# Antibody Fv variants against the SurA PpiC domain

The target is the PpiC domain of chaperone SurA from Buchnera aphidicola subsp. Schizaphis graminum.

Target sequence: TTEFHIQHCLIRPSVILDDKQAKNSIYYIYNNIKNKKYSFDYAVQKLSHDVYSSHKKGDLGWISTDFFSNDFRNFLTDLRKNEISKPIKSNFGWHIIKLLD

Starting heavy (HC) and light (LC) chains, each numbered sequentially: VH: EVQLVESGGGLVQPGGSLRLSCAASGFTFSNYAMNWVRQAPGKGLEWVGQILPGFYRYTTHYAESVKGRFTISRDDSKNSLYLQMNSLKTEDTAVYYCARNSEGGRSIAYWGQGTTVTVSS VL: DIVMTQTPLSLSVTPGQPASISCKSSQSLVYGGVPFFLNWVLQKPGQSPQRLIYEVFKRSSGVPDRFSGSGSGTDFTLKISRVEAEDVGVYYCMQSLLTSTFGQGTKLEIK

Backbone model:
């Protein structure tokens, strides 16, 4: 079983933010981080919808890949330490993932 | 279609232990945060605790009234939620409900029928 | 812990008349710029609780449109535009920000 230590920023669809809008929102956040308008840590603290992890800088700890889709698992294996991902969707919503280890 | 069926309630003396179970069906159990909620006779609803999906490493949270005495666990392969209750007190007497969060975790969307725990000498 | 305070705790209403229940939280329920962590639960006599309103405004499936939710931040309201006999029961507000807590409940009765 392979484990990754990751952080994430999450945007969840809702009654006032449909999937397309959530996708647009997470891509906007991604571009702002890439353009250095703000850091990943700032985005998580101020903008992430994940109440369970935002106070921990989005840190999900060491997670088994068994909890991810195959596409998500393959994506994580290609990410470098401290690199942020392009936005990716799961059953929890839209994510930007940062690999810590 | 979503079904939550609690079991394991009964009469127990103060200081005793009891394990409640909740059998889930009609949805992909592993995707959802699960809760226990209780209601003492003639009283309002009290949240007992929750257990998050494996994506969040099965993190648990508890109400202060039960912290250290109650343990929530789940077995995703059996679509089952559990509540281990130790050091029971008379004030733990209640109907205990199994409850599932909505997708995304912003509400409790479905409730079981409850199982009754009576803690009495 | 976030404390949820409901007013009134008991309400007796003539059928066809409106009813309103207030819920106040000890902390803002806005997270990430969105106000989605307030819910209303109904427990009819002899029944399990059921979700009535979620994400402040949205009616659960099968809930009549005479029920509406409103509010933001710390102040929330459930309104029933025309109370019917089947509406009797205890109404709870509930926050679901990180953990969950319920208000004390408001018992609705028919005059």
């Amino acid at each position: 079983t392979t484990e990754f230590h990751i952080q994430h920023c999450l945007i969840r669809p809702s009654v006032i933010l449909d999937d397309k809008q959530a996708k647009n929102s997470i891509y906007y956040i991604y571009n702002n981080i890439k353009n250095k308008k703000y850091s990943f840590d700032y985005a998580v603290q101020k903008l992430s919808h994940d109440v369970y992890s935002s106070h921990k800088k989005g840190d999900l700890g060491w997670i088994s890949t068994d909890f991810f889709s195959n596409d998500f698992r393959n994506f994580l294996t290609d990410l470098r330490k401290n690199e942020i991902s392009k936005p990716i969707k799961s059953n929890f919503g839209w994510h930007i993932i940062k690999l810590l280890d | 279609e979503v079904q939550l069926v609690e079991s394991g309630g009964g009469l127990v003396q103060p200081g005793g232990s009891l394990r409640l179970s909740c059998a889930a069906s009609g949805f992909t159990f592993s995707n959802y945060a699960m809760n226990w909620v209780r209601q003492a006779p003639g009283k309002g609803l009290e949240w007992v605790g929750q257990i998050l999906p494996g994506f969040y490493r099965y993190t648990t949270h508890y109400a202060e009234s039960v912290k250290g005495r109650f343990t929530i666990s789940r077995d995703d392969s059996k679509n089952s939620l559990y509540l281990q209750m130790n050091s029971l007190k008379t004030e733990d007497t209640a109907v205990y409900y199994c409850a599932r969060n909505s997708e995304g975790g912003r509400s409790i969307a479905y409730w079981g029928q409850g199982t009754t725990v009576t803690v009495s000498s | 812990d976030i404390v949820m305070t409901q007013t009134p705790l008991s309400l007796s209403v003539t059928p066809g008349q409106p009813a309103s229940i207030s819920c106040k939280s000890s902390q803002s329920l806005v997270y990430g710029g969105v106000p989605f962590f307030l819910n209303w639960v109904l427990q009819k006599p002899g029944q399990s609780p059921q979700r009535l309103i979620y994400e402040v405004f949205k009616r659960s499936s099968g809930v009549p449109d005479r029920f509406s939710g409103s509010g933001s931040g710390t102040d929330f309201t459930l309104k029933i535009s025309r109370v019917e006999a089947e509406d009797v029961g205890v109404y709870y507000c509930m926050q679901s920000l990180l953990t969950s807590t319920f208000g004390q409940g408001t018992k609705l009765e028919i005059k």

All structures, and the effect of every change on binding, are inferred from computational predictions rather than measured.

## CDR-H2 and CDR-L3

Round 1 changes HC leucine 52 to isoleucine and LC leucine 97 to asparagine. The predicted verdict is a severely impaired binder. In the starting design, HC Leu52 rests against target Tyr52, while LC Leu97 only grazes target Val51. The variant cannot be placed reliably on the target, so contacts cannot show whether the altered branching or the added polarity is responsible.

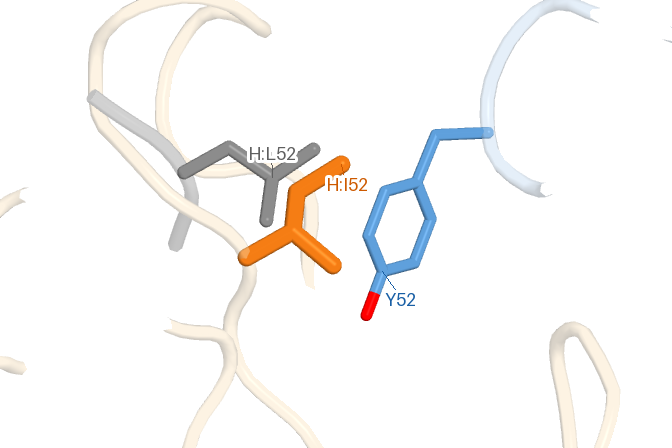
HC leucine 52 to isoleucine beside target Tyr52, with the old side chain gray, the new one orange and the target blue. These views use one predicted model apiece and draw its polar contacts as dashes; the text follows the consensus of the predictions, so the two can differ.

For round 2, HC tyrosine 56 to isoleucine, predicted binding is sharply down. The tyrosine hydrogen-bonds to target Asp50 and lies against target Tyr52, Leu60 and Phe92. Isoleucine has neither the broad ring nor the hydroxyl, which probably explains why no dependable pose emerges.

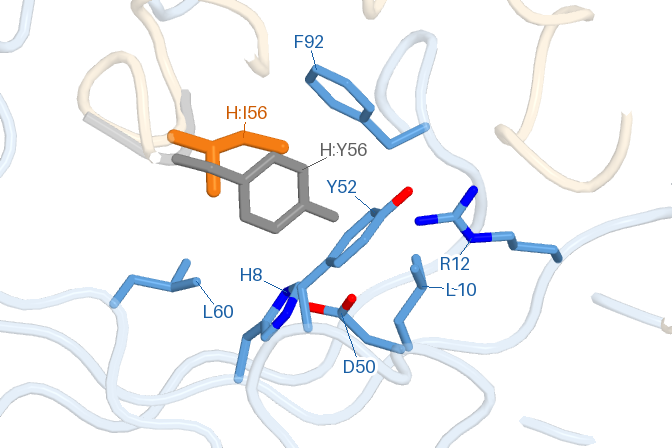
HC tyrosine 56 to isoleucine, overlaid on the earlier pose, with target Asp50, Tyr52, Leu60 and Phe92.

When round 3 introduces HC tyrosine 56 to valine and LC leucine 98 to isoleucine, the modelled complex is much weaker. Its geometry is again uncertain. LC Leu98 originally contacts target Val51 and Tyr52, so either change could contribute, although round 2 suggests that losing the tyrosine would suffice. The starting design remains the running best.

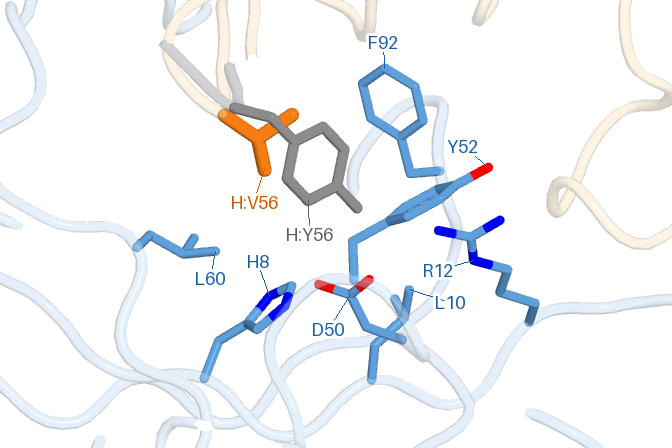
HC tyrosine 56 to valine, with target Asp50, Tyr52, Leu60 and Phe92.

## CDR-L1 and the heavy-chain loops

With LC glycine 32 to arginine in round 4, the target is predicted to find the Fv a far tighter partner. Glycine only brushes target Ser48 and His49. Arginine hydrogen-bonds to the backbone of target Val44, Gln45 and Ser48 and lies along target Lys46 and Leu47. A helix ends here, and its exposed carbonyls plausibly suit a long, positive side chain with several hydrogen-bond donors. Elsewhere, HC Glu103 gains contact with target Asn91, and HC Arg106 with target Tyr52. This variant becomes the running best.

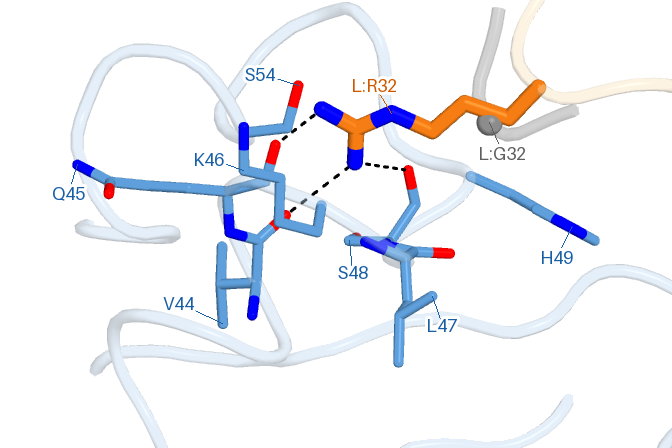
LC glycine 32 to arginine, with target Val44 through His49.

Round 5 makes two changes: HC phenylalanine 55 to valine and HC arginine 106 to glutamate. The computed outcome for binding is a steep decline. The phenylalanine sits among target His8, Leu60, Phe68, Phe92 and His95, a patch that valine scarcely reaches. HC Glu106 trades the arginine's hydrogen bond to target Tyr52 for a salt bridge with target Arg12. Lost aromatic packing seems the likelier cause, though neither change is tested alone, and both are dropped.

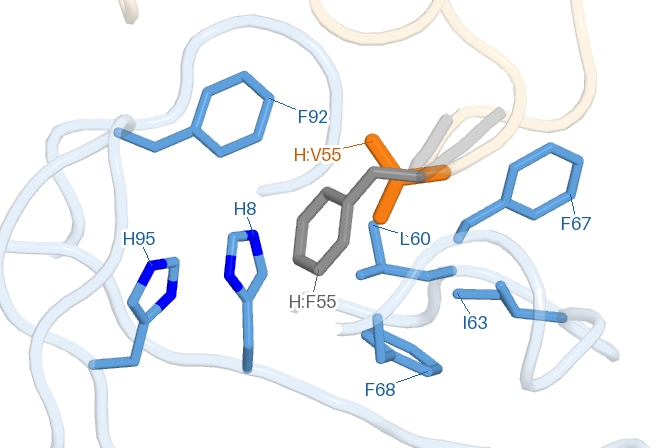
HC phenylalanine 55 to valine, with target His8, Leu60, Phe68, Phe92 and His95.

Given HC alanine 33 to phenylalanine and HC serine 107 to threonine in round 6, binding is expected to improve. HC Phe33 reaches target Tyr52, where alanine has no lasting contact, and HC Arg106 shifts from that tyrosine to the backbone of target Pro13, close to the like-charged target Arg12. Neither residue at HC position 107 steadily touches the target, so the new ring is the more plausible contributor. Both changes are carried forward.

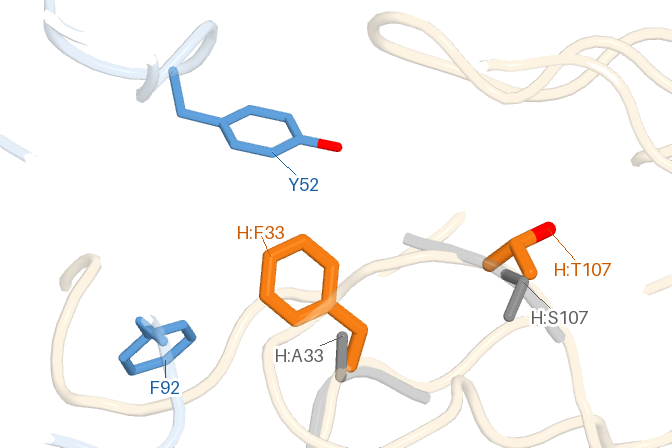
HC alanine 33 to phenylalanine and HC serine 107 to threonine, with target Tyr52 and Phe92.

## The target loop from Arg12 to Ile16

Round 7 changes LC lysine 58 to phenylalanine, and the predicted verdict is an equivalent binder. Both side chains lean on target Val15, suggesting that the lysine's hydrocarbon stem already supplies what this small contact needs. The running best keeps lysine.

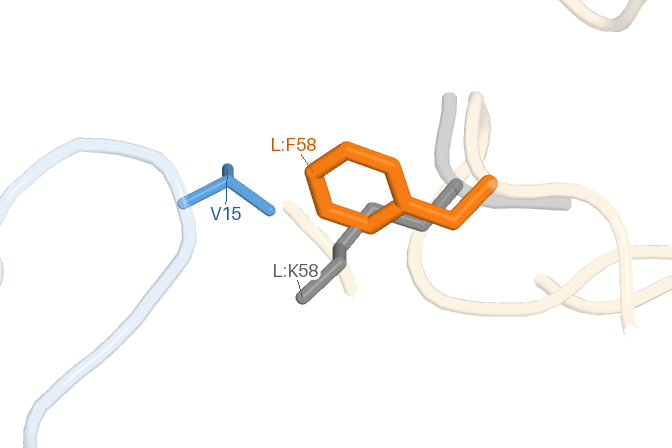
LC lysine 58 to phenylalanine, with target Val15.

For round 8, HC glycine 104 to proline with LC glutamate 55 to alanine, predicted binding is down. The glycine backbone hydrogen-bonds to target Arg12, whereas proline makes no persistent contact, perhaps because its ring restricts the loop's shape. LC Ala55 settles against target Val15, which the glutamate only skims. The lost hydrogen bond may account for the decline, and neither change is kept.

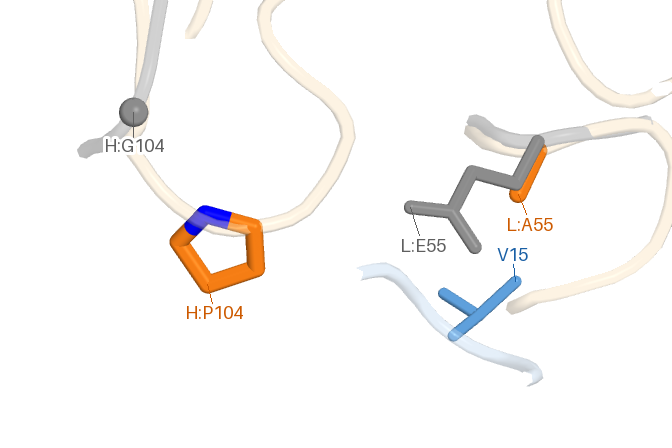
HC glycine 104 to proline and LC glutamate 55 to alanine, with target Val15 and the earlier binder overlaid on the new pose.

When round 9 introduces HC glycine 104 to phenylalanine and LC tyrosine 31 to asparagine, the modelled complex is weaker. HC Phe104 preserves the backbone bond to target Arg12 and adds contacts with target Pro13, Asn91, Phe92 and Gly93. LC Asn31, however, loses the tyrosine's hydrogen bond to target Ser54 and nearly all its packing against target His49 and Val51. That loss may outweigh the gains, or HC position 104 may need glycine's flexibility. The running best stands.

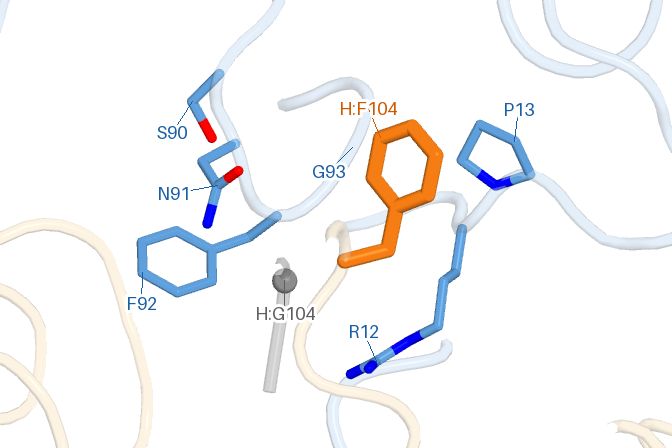
HC glycine 104 to phenylalanine, with target Arg12, Pro13 and Ser90 through Gly93.

With HC proline 53 to isoleucine and LC proline 35 to histidine in round 10, the Fv is predicted to be a tighter partner. HC Ile53 presses against target Phe92, which proline hardly reaches. LC His35 exchanges a contact with target Ile16 for a place among target Arg12, Ser14 and His49, hydrogen-bonding to the Arg12 backbone and to His49. Its polar ring thus bridges two target loops. Either change could explain the gain, and both enter the running best.

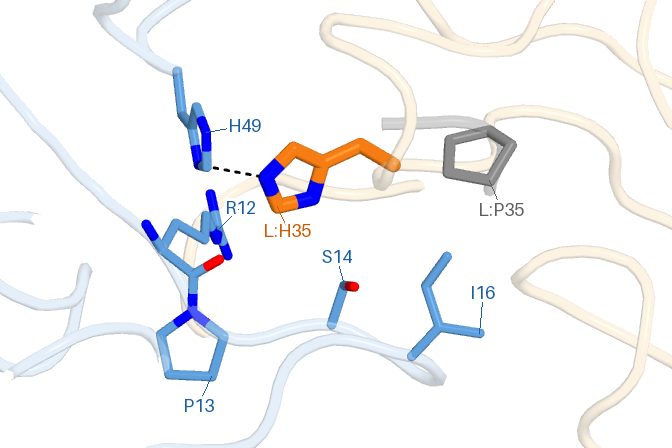
LC proline 35 to histidine, with target Arg12, Ser14, Ile16 and His49.

## The target helix end and the Tyr52 patch

Round 11 changes HC arginine 106 to tyrosine and LC arginine 32 to threonine. The computed outcome for binding is a decline. HC Tyr106 removes the like-charge pairing with target Arg12 and meets target Val51, Tyr52 and Phe92, but gives up the bond to target Pro13. LC Thr32 touches only target His49 and appears too short to reproduce the arginine's hydrogen bonds at the helix end. The pair is set aside.

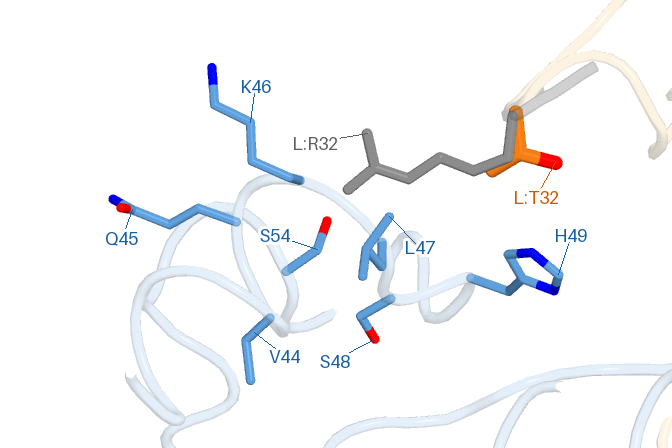
LC arginine 32 to threonine, with target Val44 through His49.

Given HC phenylalanine 33 to leucine and HC glycine 54 to aspartate in round 12, binding is expected to diminish. Leucine still contacts target Tyr52, and aspartate, like glycine, makes only glancing contact near target Ile63. Neighboring packing shifts, with HC Tyr58 losing target Phe67 and HC Phe55 exchanging target Phe72 for Phe67 and Phe92. These contacts do not clearly explain the result, and the running best is unchanged.

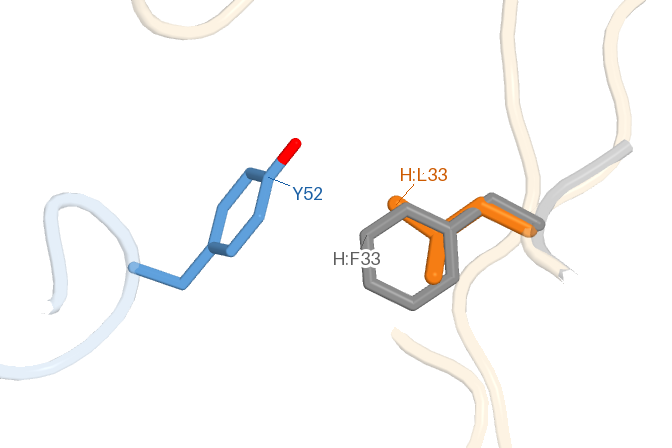
HC phenylalanine 33 to leucine, with target Tyr52.

Round 13 combines HC phenylalanine 33 to serine with LC arginine 32 to glutamine. The predicted verdict is an impaired binder. Serine loses the contact with target Tyr52. Glutamine retains hydrogen bonds to the backbone of target Lys46 and Ser48 but not Val44 or Gln45, consistent with a shorter, neutral donor only partly replacing arginine. Both losses may matter, and neither change is retained.

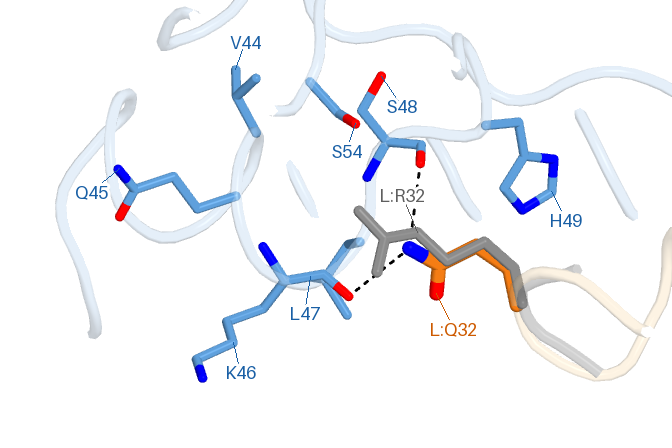
LC arginine 32 to glutamine, with target Val44 through His49.

For round 14, LC valine 34 to serine with LC leucine 98 to tryptophan, predicted binding is essentially flat. LC Ser34 loses target Leu17 but keeps the contact with target Ile16 and the hydrogen bond to target Ser14, which uses the binder's backbone. LC Trp98 holds target Tyr52 while releasing Val51. The surviving contacts apparently suffice, but the running best is not replaced.

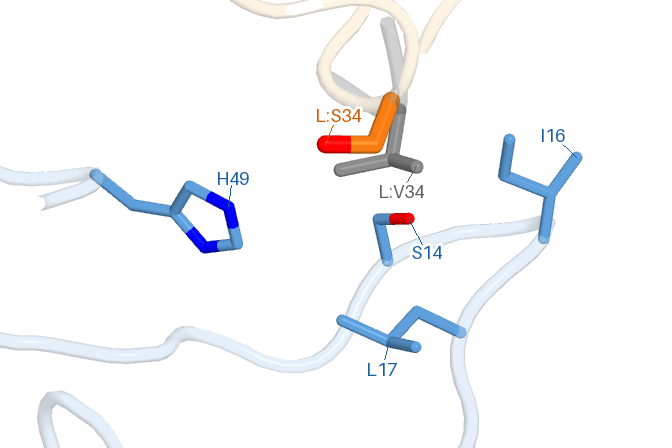
LC valine 34 to serine, with target Ser14, Ile16, Leu17 and His49.

When round 15 introduces HC phenylalanine 33 to tyrosine and HC leucine 52 to tyrosine, the modelled complex is about as tight as before. The ring at HC position 33 moves from target Tyr52 to target Phe92. Target Tyr52 stays in contact with HC position 52 and gains a hydrogen bond from HC Thr59, so the exchanges may balance. Neither change is adopted.

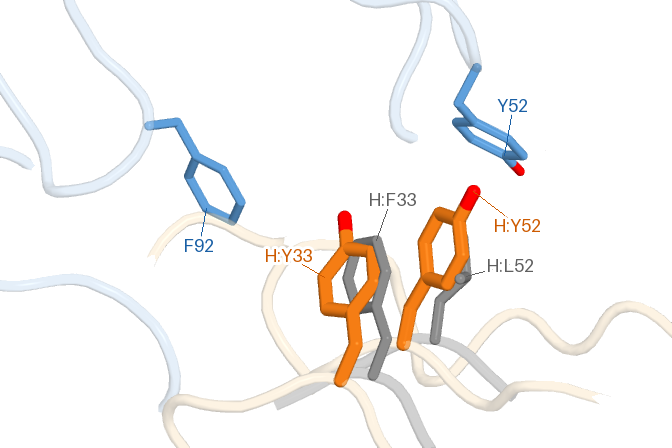
HC phenylalanine 33 to tyrosine and HC leucine 52 to tyrosine, with target Tyr52 and Phe92.

## The whole interface

The best design overall comes from round 10 and is predicted to bind far better than the start. It carries HC Phe33, Ile53 and Thr107 with LC Arg32 and His35.

Final sequence: VH: EVQLVESGGGLVQPGGSLRLSCAASGFTFSNYFMNWVRQAPGKGLEWVGQILIGFYRYTTHYAESVKGRFTISRDDSKNSLYLQMNSLKTEDTAVYYCARNSEGGRTIAYWGQGTTVTVSS VL: DIVMTQTPLSLSVTPGQPASISCKSSQSLVYRGVHFFLNWVLQKPGQSPQRLIYEVFKRSSGVPDRFSGSGSGTDFTLKISRVEAEDVGVYYCMQSLLTSTFGQGTKLEIK

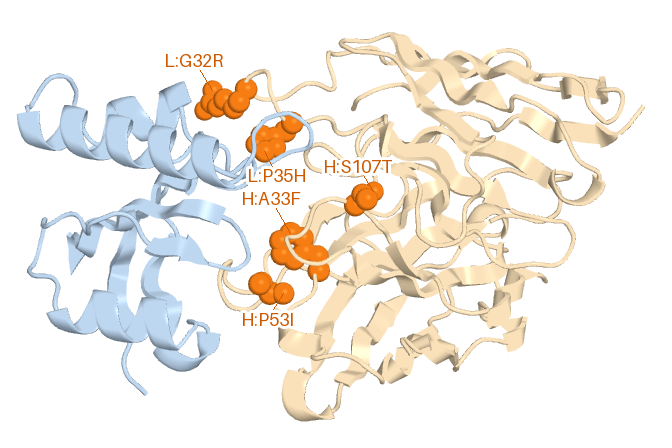
The final complex, with the target pale blue, the binder pale orange and side chains that differ from the start as orange spheres.

The predictions favor aromatic side chains in CDR-H2: HC Phe55 against target His8, Leu60 and Phe68, and HC Tyr56 combining ring packing with a hydrogen bond to target Asp50. Paired changes also support a ring at HC position 33 and a hydrophobic HC Ile53, near target Tyr52 and Phe92. In CDR-L1, the clearest preference is for LC Arg32, whose long side chain donates hydrogen bonds to the backbone at the target's helix end. LC Tyr31 and His35 appear to add useful polar rings around target His49.

The predictions disfavor smaller aliphatic residues at HC position 56 and, on the less direct evidence of paired changes, valine at HC 55, proline at HC 104 and shorter side chains at LC 32. LC positions 34, 58 and 98 tolerate the replacements tried, with no predicted gain in binding.